# Designing a minibinder for a nuclear transport factor 2 family protein

The target is a nuclear transport factor 2 family protein from Gammaproteobacteria.

Target sequence: MISLGAQAKADCTTSCQLSKVNQYFDALDTVSYKGSTVADIDALISLMHDEVKYEHIEYQANFDKPAWRRAFLRNLESGRYDSATSREIRVLRTIPGKSHIAVEYAYGVNQADGSWQQQEPMLAVFGFKDGKISLIRELW

Starting binder sequence: MTKEELVKELREIIEKEDFDEEELKELFKQLKEKAPEILSNIDPNSPEQIKNFLNWLFVFFPEEEAVEFLERKR

Co-folded model of the target and the binder:
Amino acid sequence: MISLGAQAKADCTTSCQLSKVNQYFDALDTVSYKGSTVADIDALISLMHDEVKYEHIEYQANFDKPAWRRAFLRNLESGRYDSATSREIRVLRTIPGKSHIAVEYAYGVNQADGSWQQQEPMLAVFGFKDGKISLIRELW
Amino acid sequence: MTKEELVKELREIIEKEDFDEEELKELFKQLKEKAPEILSNIDPNSPEQIKNFLNWLFVFFPEEEAVEFLERKR
Repeated sequence: MISLGAQAKADCTTSCQLSKVNQYFDALDTVSYKGSTVADIDALISLMHDEVKYEHIEYQANFDKPAWRRAFLRNLESGRYDSATSREIRVLRTIPGKSHIAVEYAYGVNQADGSWQQQEPMLAVFGFKDGKISLIRELW
Repeated sequence: MTKEELVKELREIIEKEDFDEEELKELFKQLKEKAPEILSNIDPNSPEQIKNFLNWLFVFFPEEEAVEFLERKR
């Protein structure tokens, strides 16, 4: 007899991992835009493995999952995002590897004519564990 | 200007819809002079590199914490 509570664990292959990268940047855009909420922060954090590490190498900024959530929450509560203008982060390229994806991305500003004015690209490496983001390493 | 004043001014500039890039560069050059270690790899003549850094900084740090971050040593 099979328990109704038992669920097969879905493999998160390259396609799933690429989707997580795009979901991350969409969620980050949402959190850092005016009108965001604690629920938006939790949606972003839900993409992350409990053991996630965020590392900005050049600036020596490191977060684990709780510290990351606290940083966003402090900014939200202090009103930091209230004046944020419409910006959109776009993924420009990906190079998938074994359980990691190298990602070129950029901030940009959506123009009135519908174009997106890209800023200088940035490089990050995303790592994955158990279908969740377990590493974001910024290399810019 | 102090680091605190520069951080406040830079945040206000990048949040404007049509900010002055020359003012951005000038104020950032002043900030870089006061925090050369942490800001060493940001080209003060590149408004795009400056905006990328400031956008990142203000995603994670309220103004007081941003100033404290800028006082870190590499």

All structures and binding effects here are model predictions, so experiments might show something different.

## Around the target's Gln60, Arg74 and Arg80

Q: The binder's Lys73, in a loop, only grazes target Gln60. Does Lys73→Arg loosen the binder's hold?

A: No, the predicted hold is about the same, and the starting design remains the running best. Arg73 keeps the positive charge but finds no lasting partner, which suggests that this position contributes little.

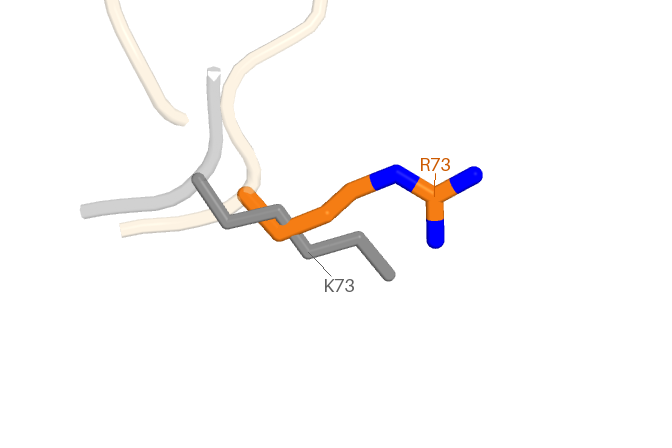
Lys73→Arg, with the old side chain gray and the new one orange; target residues, blue in close-ups, are too distant to be drawn here. Each close-up shows one of several predicted models, with close polar atoms joined by dashes; the discussion ignores those that don't recur across predictions.

Q: The binder's loop residue Pro62 rests against target Arg74. Is Pro62→Asp an upgrade?

A: Yes, a large predicted upgrade, and this variant becomes the running best. Asp62 still lies against Arg74, while binder Phe58 and Phe60 gain backbone hydrogen bonds to target Arg80 and Arg74, respectively. Some packing on Arg80 and a hydrogen bond to target Ser83 disappear. A negative charge probably suits this arginine-rich patch, and removing proline may let the backbone settle.

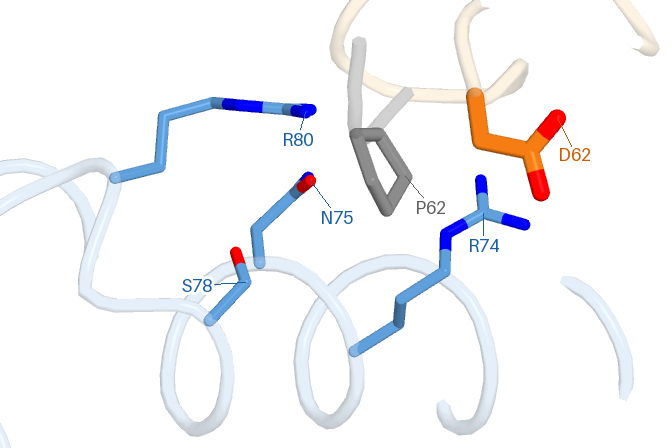
Pro62→Asp beside target Arg74, Asn75, Ser78 and Arg80.

Q: Arg11, in the binder's first helix, sits near target Arg80, another positive residue. What is the effect of Arg11→Lys on binding?

A: Neutral, by prediction, so Arg11 stays. Lys11 makes no stable target contact, and any relief from charge repulsion seems too small to matter.

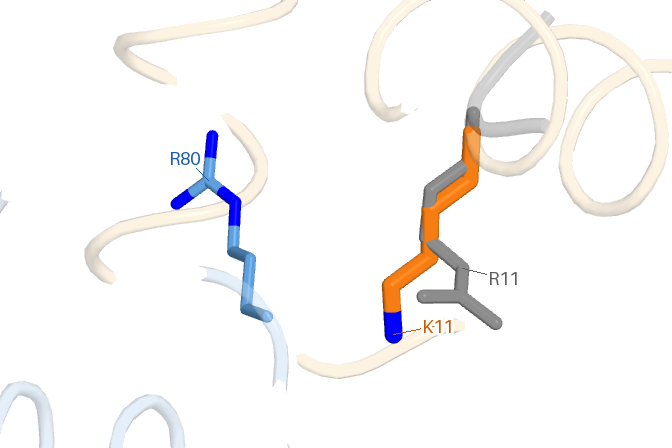
Arg11→Lys with target Arg80.

## The target's Gln119–Glu120 loop and Arg87

Q: In the binder's third helix, Glu48 and Gln49 touch target Glu120, and Glu48 also hydrogen-bonds to its backbone and touches target Gln119. Glu65, in the fourth helix, forms a salt bridge with target Arg74. Does Glu48→Tyr/Gln49→Leu/Glu65→Trp sacrifice binding strength?

A: Yes, much of the predicted strength is sacrificed, and the variant is set aside. Tyr48, Leu49 and Trp65 lie against target Gln119, Glu120 and Arg74, respectively, but the hydrogen bond and salt bridge are gone. Hydrophobic bulk seems a poor substitute on this polar surface, though no single change can be blamed.

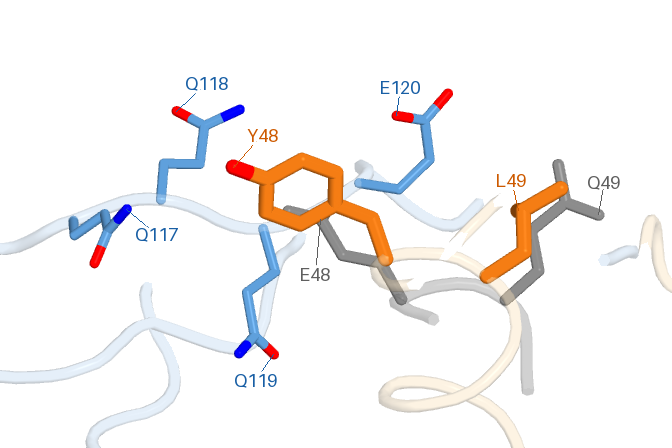
Glu48→Tyr/Gln49→Leu beside target Gln117, Gln118, Gln119 and Glu120.

Q: Lys51, in the binder's third helix, brushes target Gln119. Does the Lys51→Glu variant bind more tightly than the running best?

A: No, it is predicted to bind about as tightly, and it is not kept. Glu51 gains a salt bridge with target Arg87, but the cost of drawing both charges out of water may cancel the benefit.

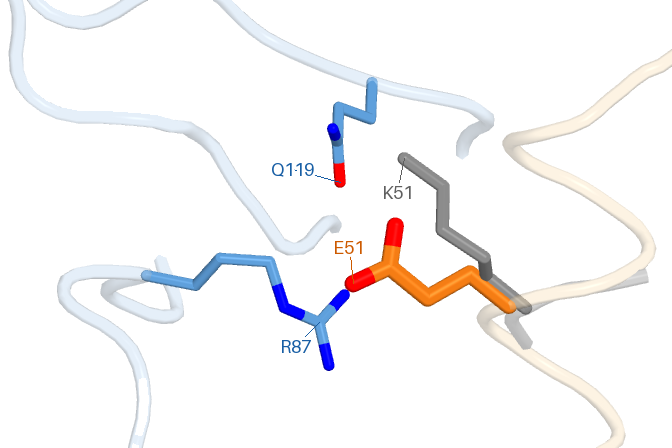
Lys51→Glu with target Arg87 and Gln119.

## The aromatic centre

Q: Phe53, in the binder's third helix, leans on target Tyr59. Does Phe53→Ser weaken the hold on the target?

A: Yes, the modelled hold is far weaker, so Phe53 stays. Ser53 hydrogen-bonds to Tyr59, but neighbouring binder Asn52 loses its contacts with target Glu120 and Met122. The ring probably supplies packing and local support that a small hydroxyl cannot replace.

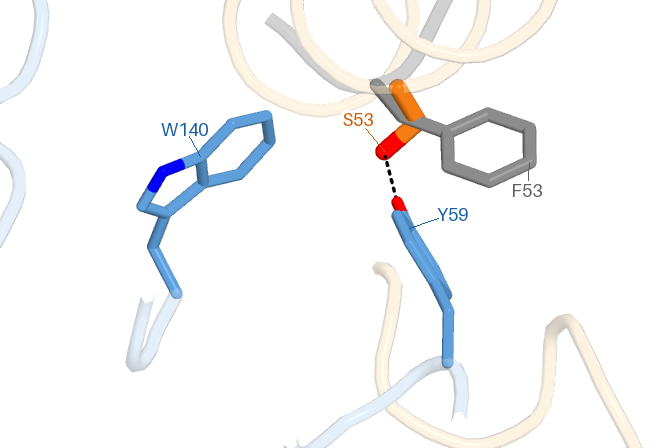
Phe53→Ser with target Tyr59 and Trp140.

Q: Further along that helix, binder Val59 touches target Phe72 and makes a backbone hydrogen bond to target Asn75. Is Val59→Met an upgrade?

A: Yes, a predicted upgrade, and the new running best. Met59 keeps both interactions and also reaches target Leu28. Its longer, flexible side chain likely fills hydrophobic space that valine leaves empty.

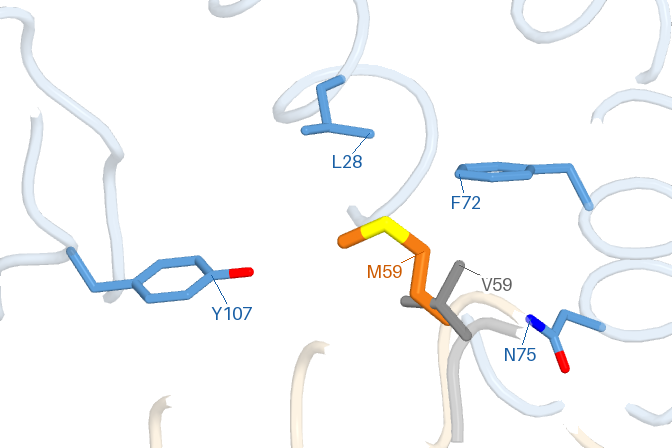
Val59→Met among target Leu28, Phe72, Asn75 and Tyr107.

Q: Binder Arg11 lies near target Arg80, the binder's loop residue Phe61 touches target Phe63, and binder Glu65 pairs with target Arg74. How does Arg11→Thr/Phe61→Leu/Glu65→Ala affect binding?

A: Negatively, by a large predicted margin, so the running best stands. Thr11 and Ala65 have no lasting partners. Leu61 gains a backbone hydrogen bond to Arg80 but leaves Phe63, and binder Phe58 and Phe60 lose backbone hydrogen bonds. The missing aromatic packing and salt bridge are both plausible causes, and this variant cannot separate them.

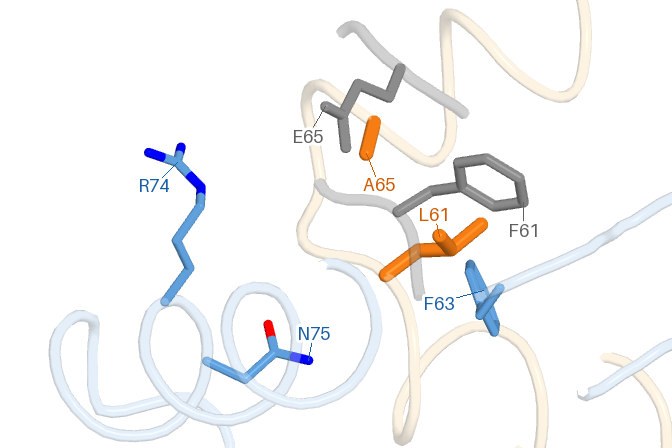
Phe61→Leu/Glu65→Ala with target Phe63, Arg74 and Asn75.

## The target's Ala84–Arg87 and Tyr54–Ala61 stretches

Q: In the binder's loops, Glu17 touches target Ala84 and Ile42 grazes target Tyr59, while binder Lys51 skims target Gln119. Does Glu17→Tyr/Ile42→Val/Lys51→Ala cost binding strength?

A: No, predicted strength improves, and all three changes enter the running best. Tyr17 lies along target Ala84, Thr85 and Ser86, making backbone hydrogen bonds to Ser86 and Arg87, and binder Phe19 now meets Arg87. Val42 remains marginal, and Ala51 has no stable contact. The broader patch around Tyr17 may explain the gain, but that change is not tested alone.

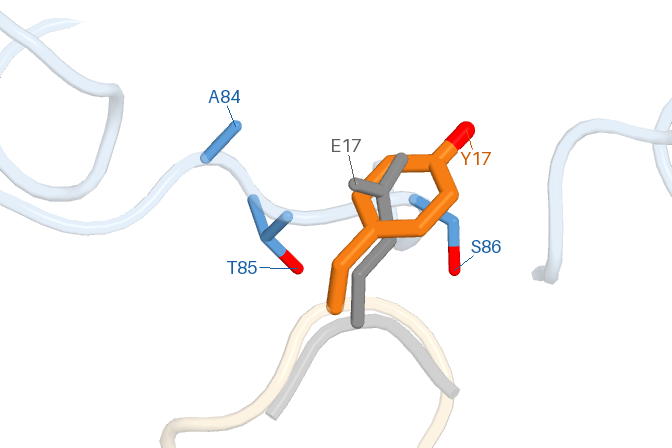
Glu17→Tyr beside target Ala84, Thr85 and Ser86.

Q: The binder's loop residue Asn41 touches and hydrogen-bonds to target Glu58. Does the Asn41→Arg variant bind more tightly than the running best?

A: No, computed binding is about as tight, and Asn41 stays. Arg41 forms a salt bridge with the same glutamate, apparently trading one polar interaction for another of similar worth.

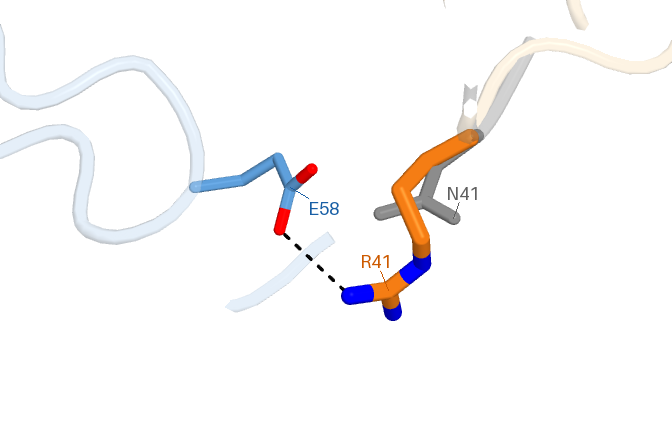
Asn41→Arg with target Glu58.

Q: Binder Trp56, in the third helix, hydrogen-bonds to target Tyr54 and nestles among target His56, Tyr59, Ala61 and Trp140. Binder Asn41 bonds to target Glu58, and Phe69, in the binder's fourth helix, touches Tyr59. Does Asn41→Tyr/Trp56→Leu/Phe69→Tyr reduce the hold?

A: Yes, the predicted hold is greatly reduced, and the variant is dropped. Tyr41 loses Glu58, Leu56 reaches only Tyr54 and His56, and Tyr69 hydrogen-bonds to the backbone of Tyr59. Leucine has neither tryptophan's broad ring nor its hydrogen-bond donor, a likely cost, although the other changes may contribute.

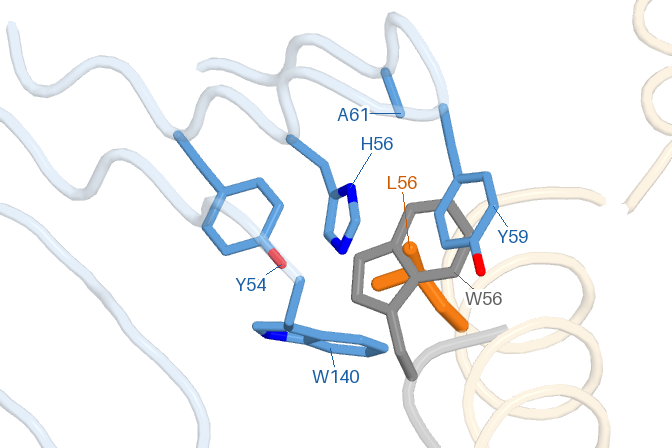
Trp56→Leu among target Tyr54, His56, Tyr59, Ala61 and Trp140.

## The polar loops at target Arg80 and Glu120

Q: In the running best, Glu15 of the binder's first helix forms a salt bridge with target Arg80. Is Glu15→Asn an upgrade?

A: No, it is more of a sidegrade in the predictions, so Glu15 stays. Asn15 still touches Arg80 and hydrogen-bonds to its backbone. Elsewhere, packing is gained at target Tyr59 and Gln60 and lost at Glu58, Ser86 and Arg87, shifts that may balance out.

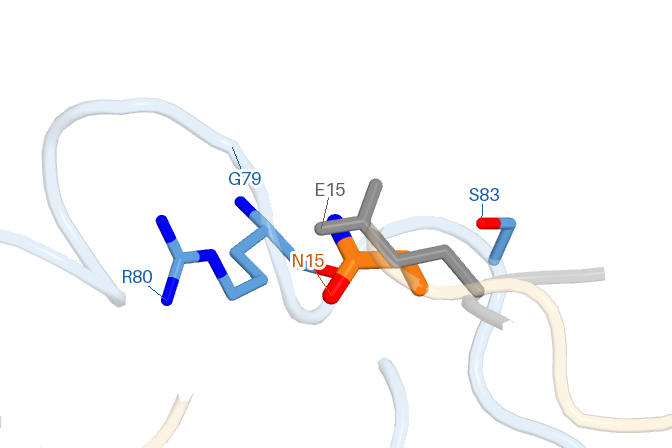
Glu15→Asn with target Gly79, Arg80 and Ser83.

Q: Binder Glu48 touches target Gln119 and hydrogen-bonds to the backbone of target Glu120, close to that residue's negative charge. What is the effect of Glu48→Trp?

A: Negative, by prediction, and Glu48 stays. Trp48 lies against both residues but lacks the hydrogen bond. That bond appears to be worth more than added bulk or relief from charge repulsion.

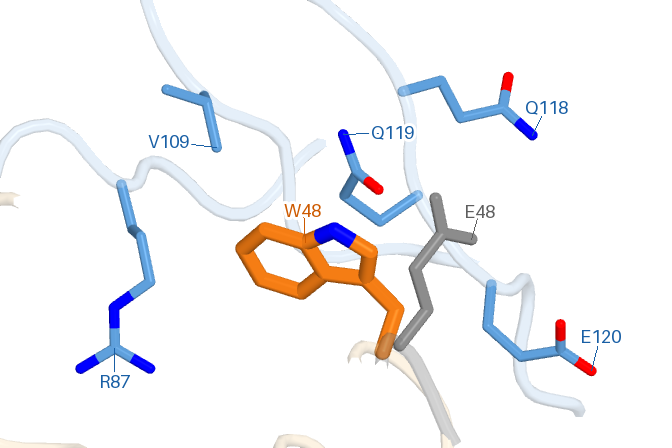
Glu48→Trp with target Arg87, Val109, Gln118, Gln119 and Glu120.

Q: Binder Glu48 bonds to target Glu120, binder Phe61 meets target Phe63, and the binder's loop residue Arg72 skims target Tyr59 and Gln60. Does Glu48→Lys/Phe61→Lys/Arg72→Gln sacrifice binding strength?

A: Yes, predicted strength falls sharply, and the running best stands. The variant cannot be placed reliably on the target, so there are no contacts to explain the result. On chemical grounds, lysine could neither accept a hydrogen bond as Glu48 can nor replace the ring of Phe61.

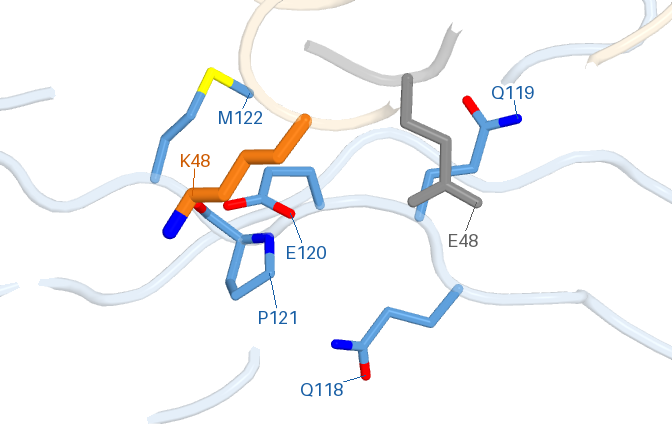
Glu48→Lys, overlaid on the running best's pose, with target Gln118, Gln119, Glu120, Pro121 and Met122.

Q: The binder's Glu15, Glu48 and Phe69 engage target Arg80, Glu120 and Tyr59, respectively. Does the Glu15→Tyr/Glu48→Tyr/Phe69→Tyr variant bind more tightly than the running best?

A: No, it is predicted to bind far less tightly and is set aside. Tyr15 gives up the salt bridge and only grazes target Ala84. Tyr48 touches target Gln119 without bonding to Glu120, and Tyr69 bonds to the backbone of Tyr59. The result fits the other aromatic replacements at position 48, though any of the three changes could share the blame.

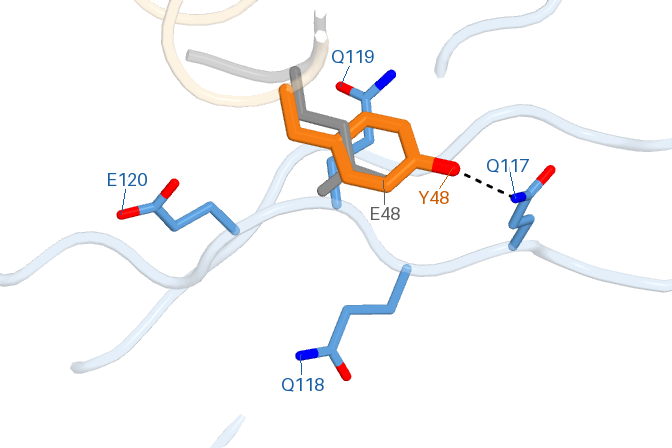
Glu48→Tyr beside target Gln117, Gln118, Gln119 and Glu120.

## The hydrophobic patch around target Trp68 and Phe72

Q: Binder Met59 contacts target Leu28 and Phe72, with a backbone hydrogen bond to target Asn75. Does Met59→Gln loosen the hold?

A: Yes, the predicted hold is looser, so Met59 stays. Gln59 keeps Phe72 and the backbone bond but, like valine, misses Leu28. Glutamine is about as long as methionine, which suggests that this site needs nonpolar character as well as reach.

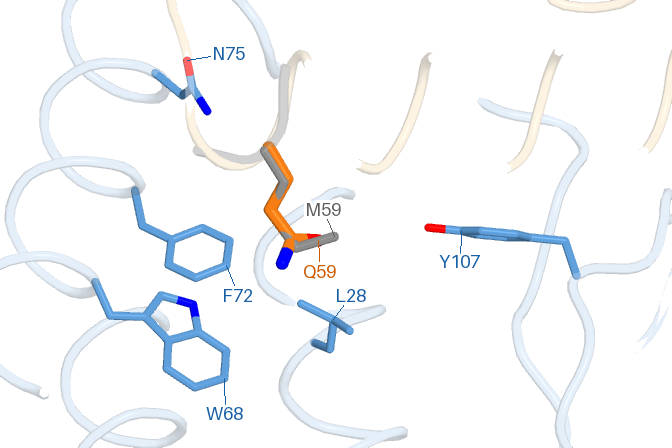
Met59→Gln among target Leu28, Trp68, Phe72, Asn75 and Tyr107.

Q: Phe60, ending the binder's third helix, sits against target Tyr54, Phe63 and Trp68. Binder Glu15 pairs with target Arg80, and binder Gln49 touches target Glu120. Is Glu15→Met/Gln49→Phe/Phe60→Thr an upgrade?

A: No, it is a large predicted downgrade and is not kept. No dependable bound arrangement emerges, so the cause is uncertain. Threonine would probably underfill the aromatic pocket, and methionine cannot form a salt bridge.

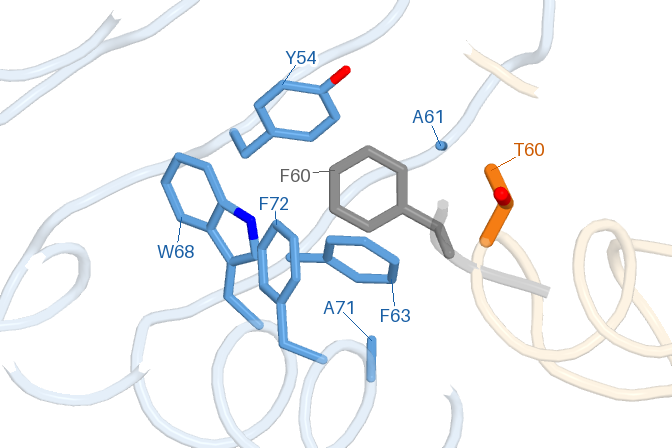
Phe60→Thr with target Tyr54, Ala61, Phe63, Trp68, Ala71 and Phe72.

## The whole interface

The best design overall carries Glu17→Tyr/Ile42→Val/Lys51→Ala/Val59→Met/Pro62→Asp. It is predicted to bind far better than the starting design, with a confidently modelled interface.

Final binder sequence: MTKEELVKELREIIEKYDFDEEELKELFKQLKEKAPEILSNVDPNSPEQIANFLNWLFMFFDEEEAVEFLERKR

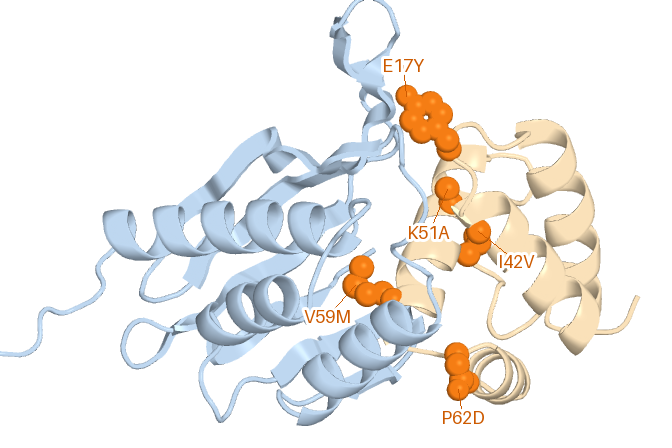
The final complex, with the target pale blue, the binder pale orange and side chains that differ from the start as orange spheres.

The predictions favor a hydrophobic centre built on the binder's third helix. Single changes support an aromatic ring at position 53, against target Tyr59, and a long nonpolar side chain at 59 that reaches target Leu28. Binder Trp56, Phe60 and Phe61 also look worth keeping, as does Tyr17 along the target's Ala84–Ser86 loop, although that evidence comes from combined changes.

Around this centre, the predictions favor acidic binder residues: Asp62 and, less certainly, Glu65, which both form salt bridges with target Arg74 in the final design, and Glu48 for its bond to the backbone of target Glu120. Binder positions 11, 15, 41, 51 and 73 tolerate the single changes tried, and a new salt bridge does not by itself ensure a gain. The predictions argue against shrinking the central aromatics, making position 59 polar, or exchanging the hydrogen bond of Glu48 for aromatic bulk.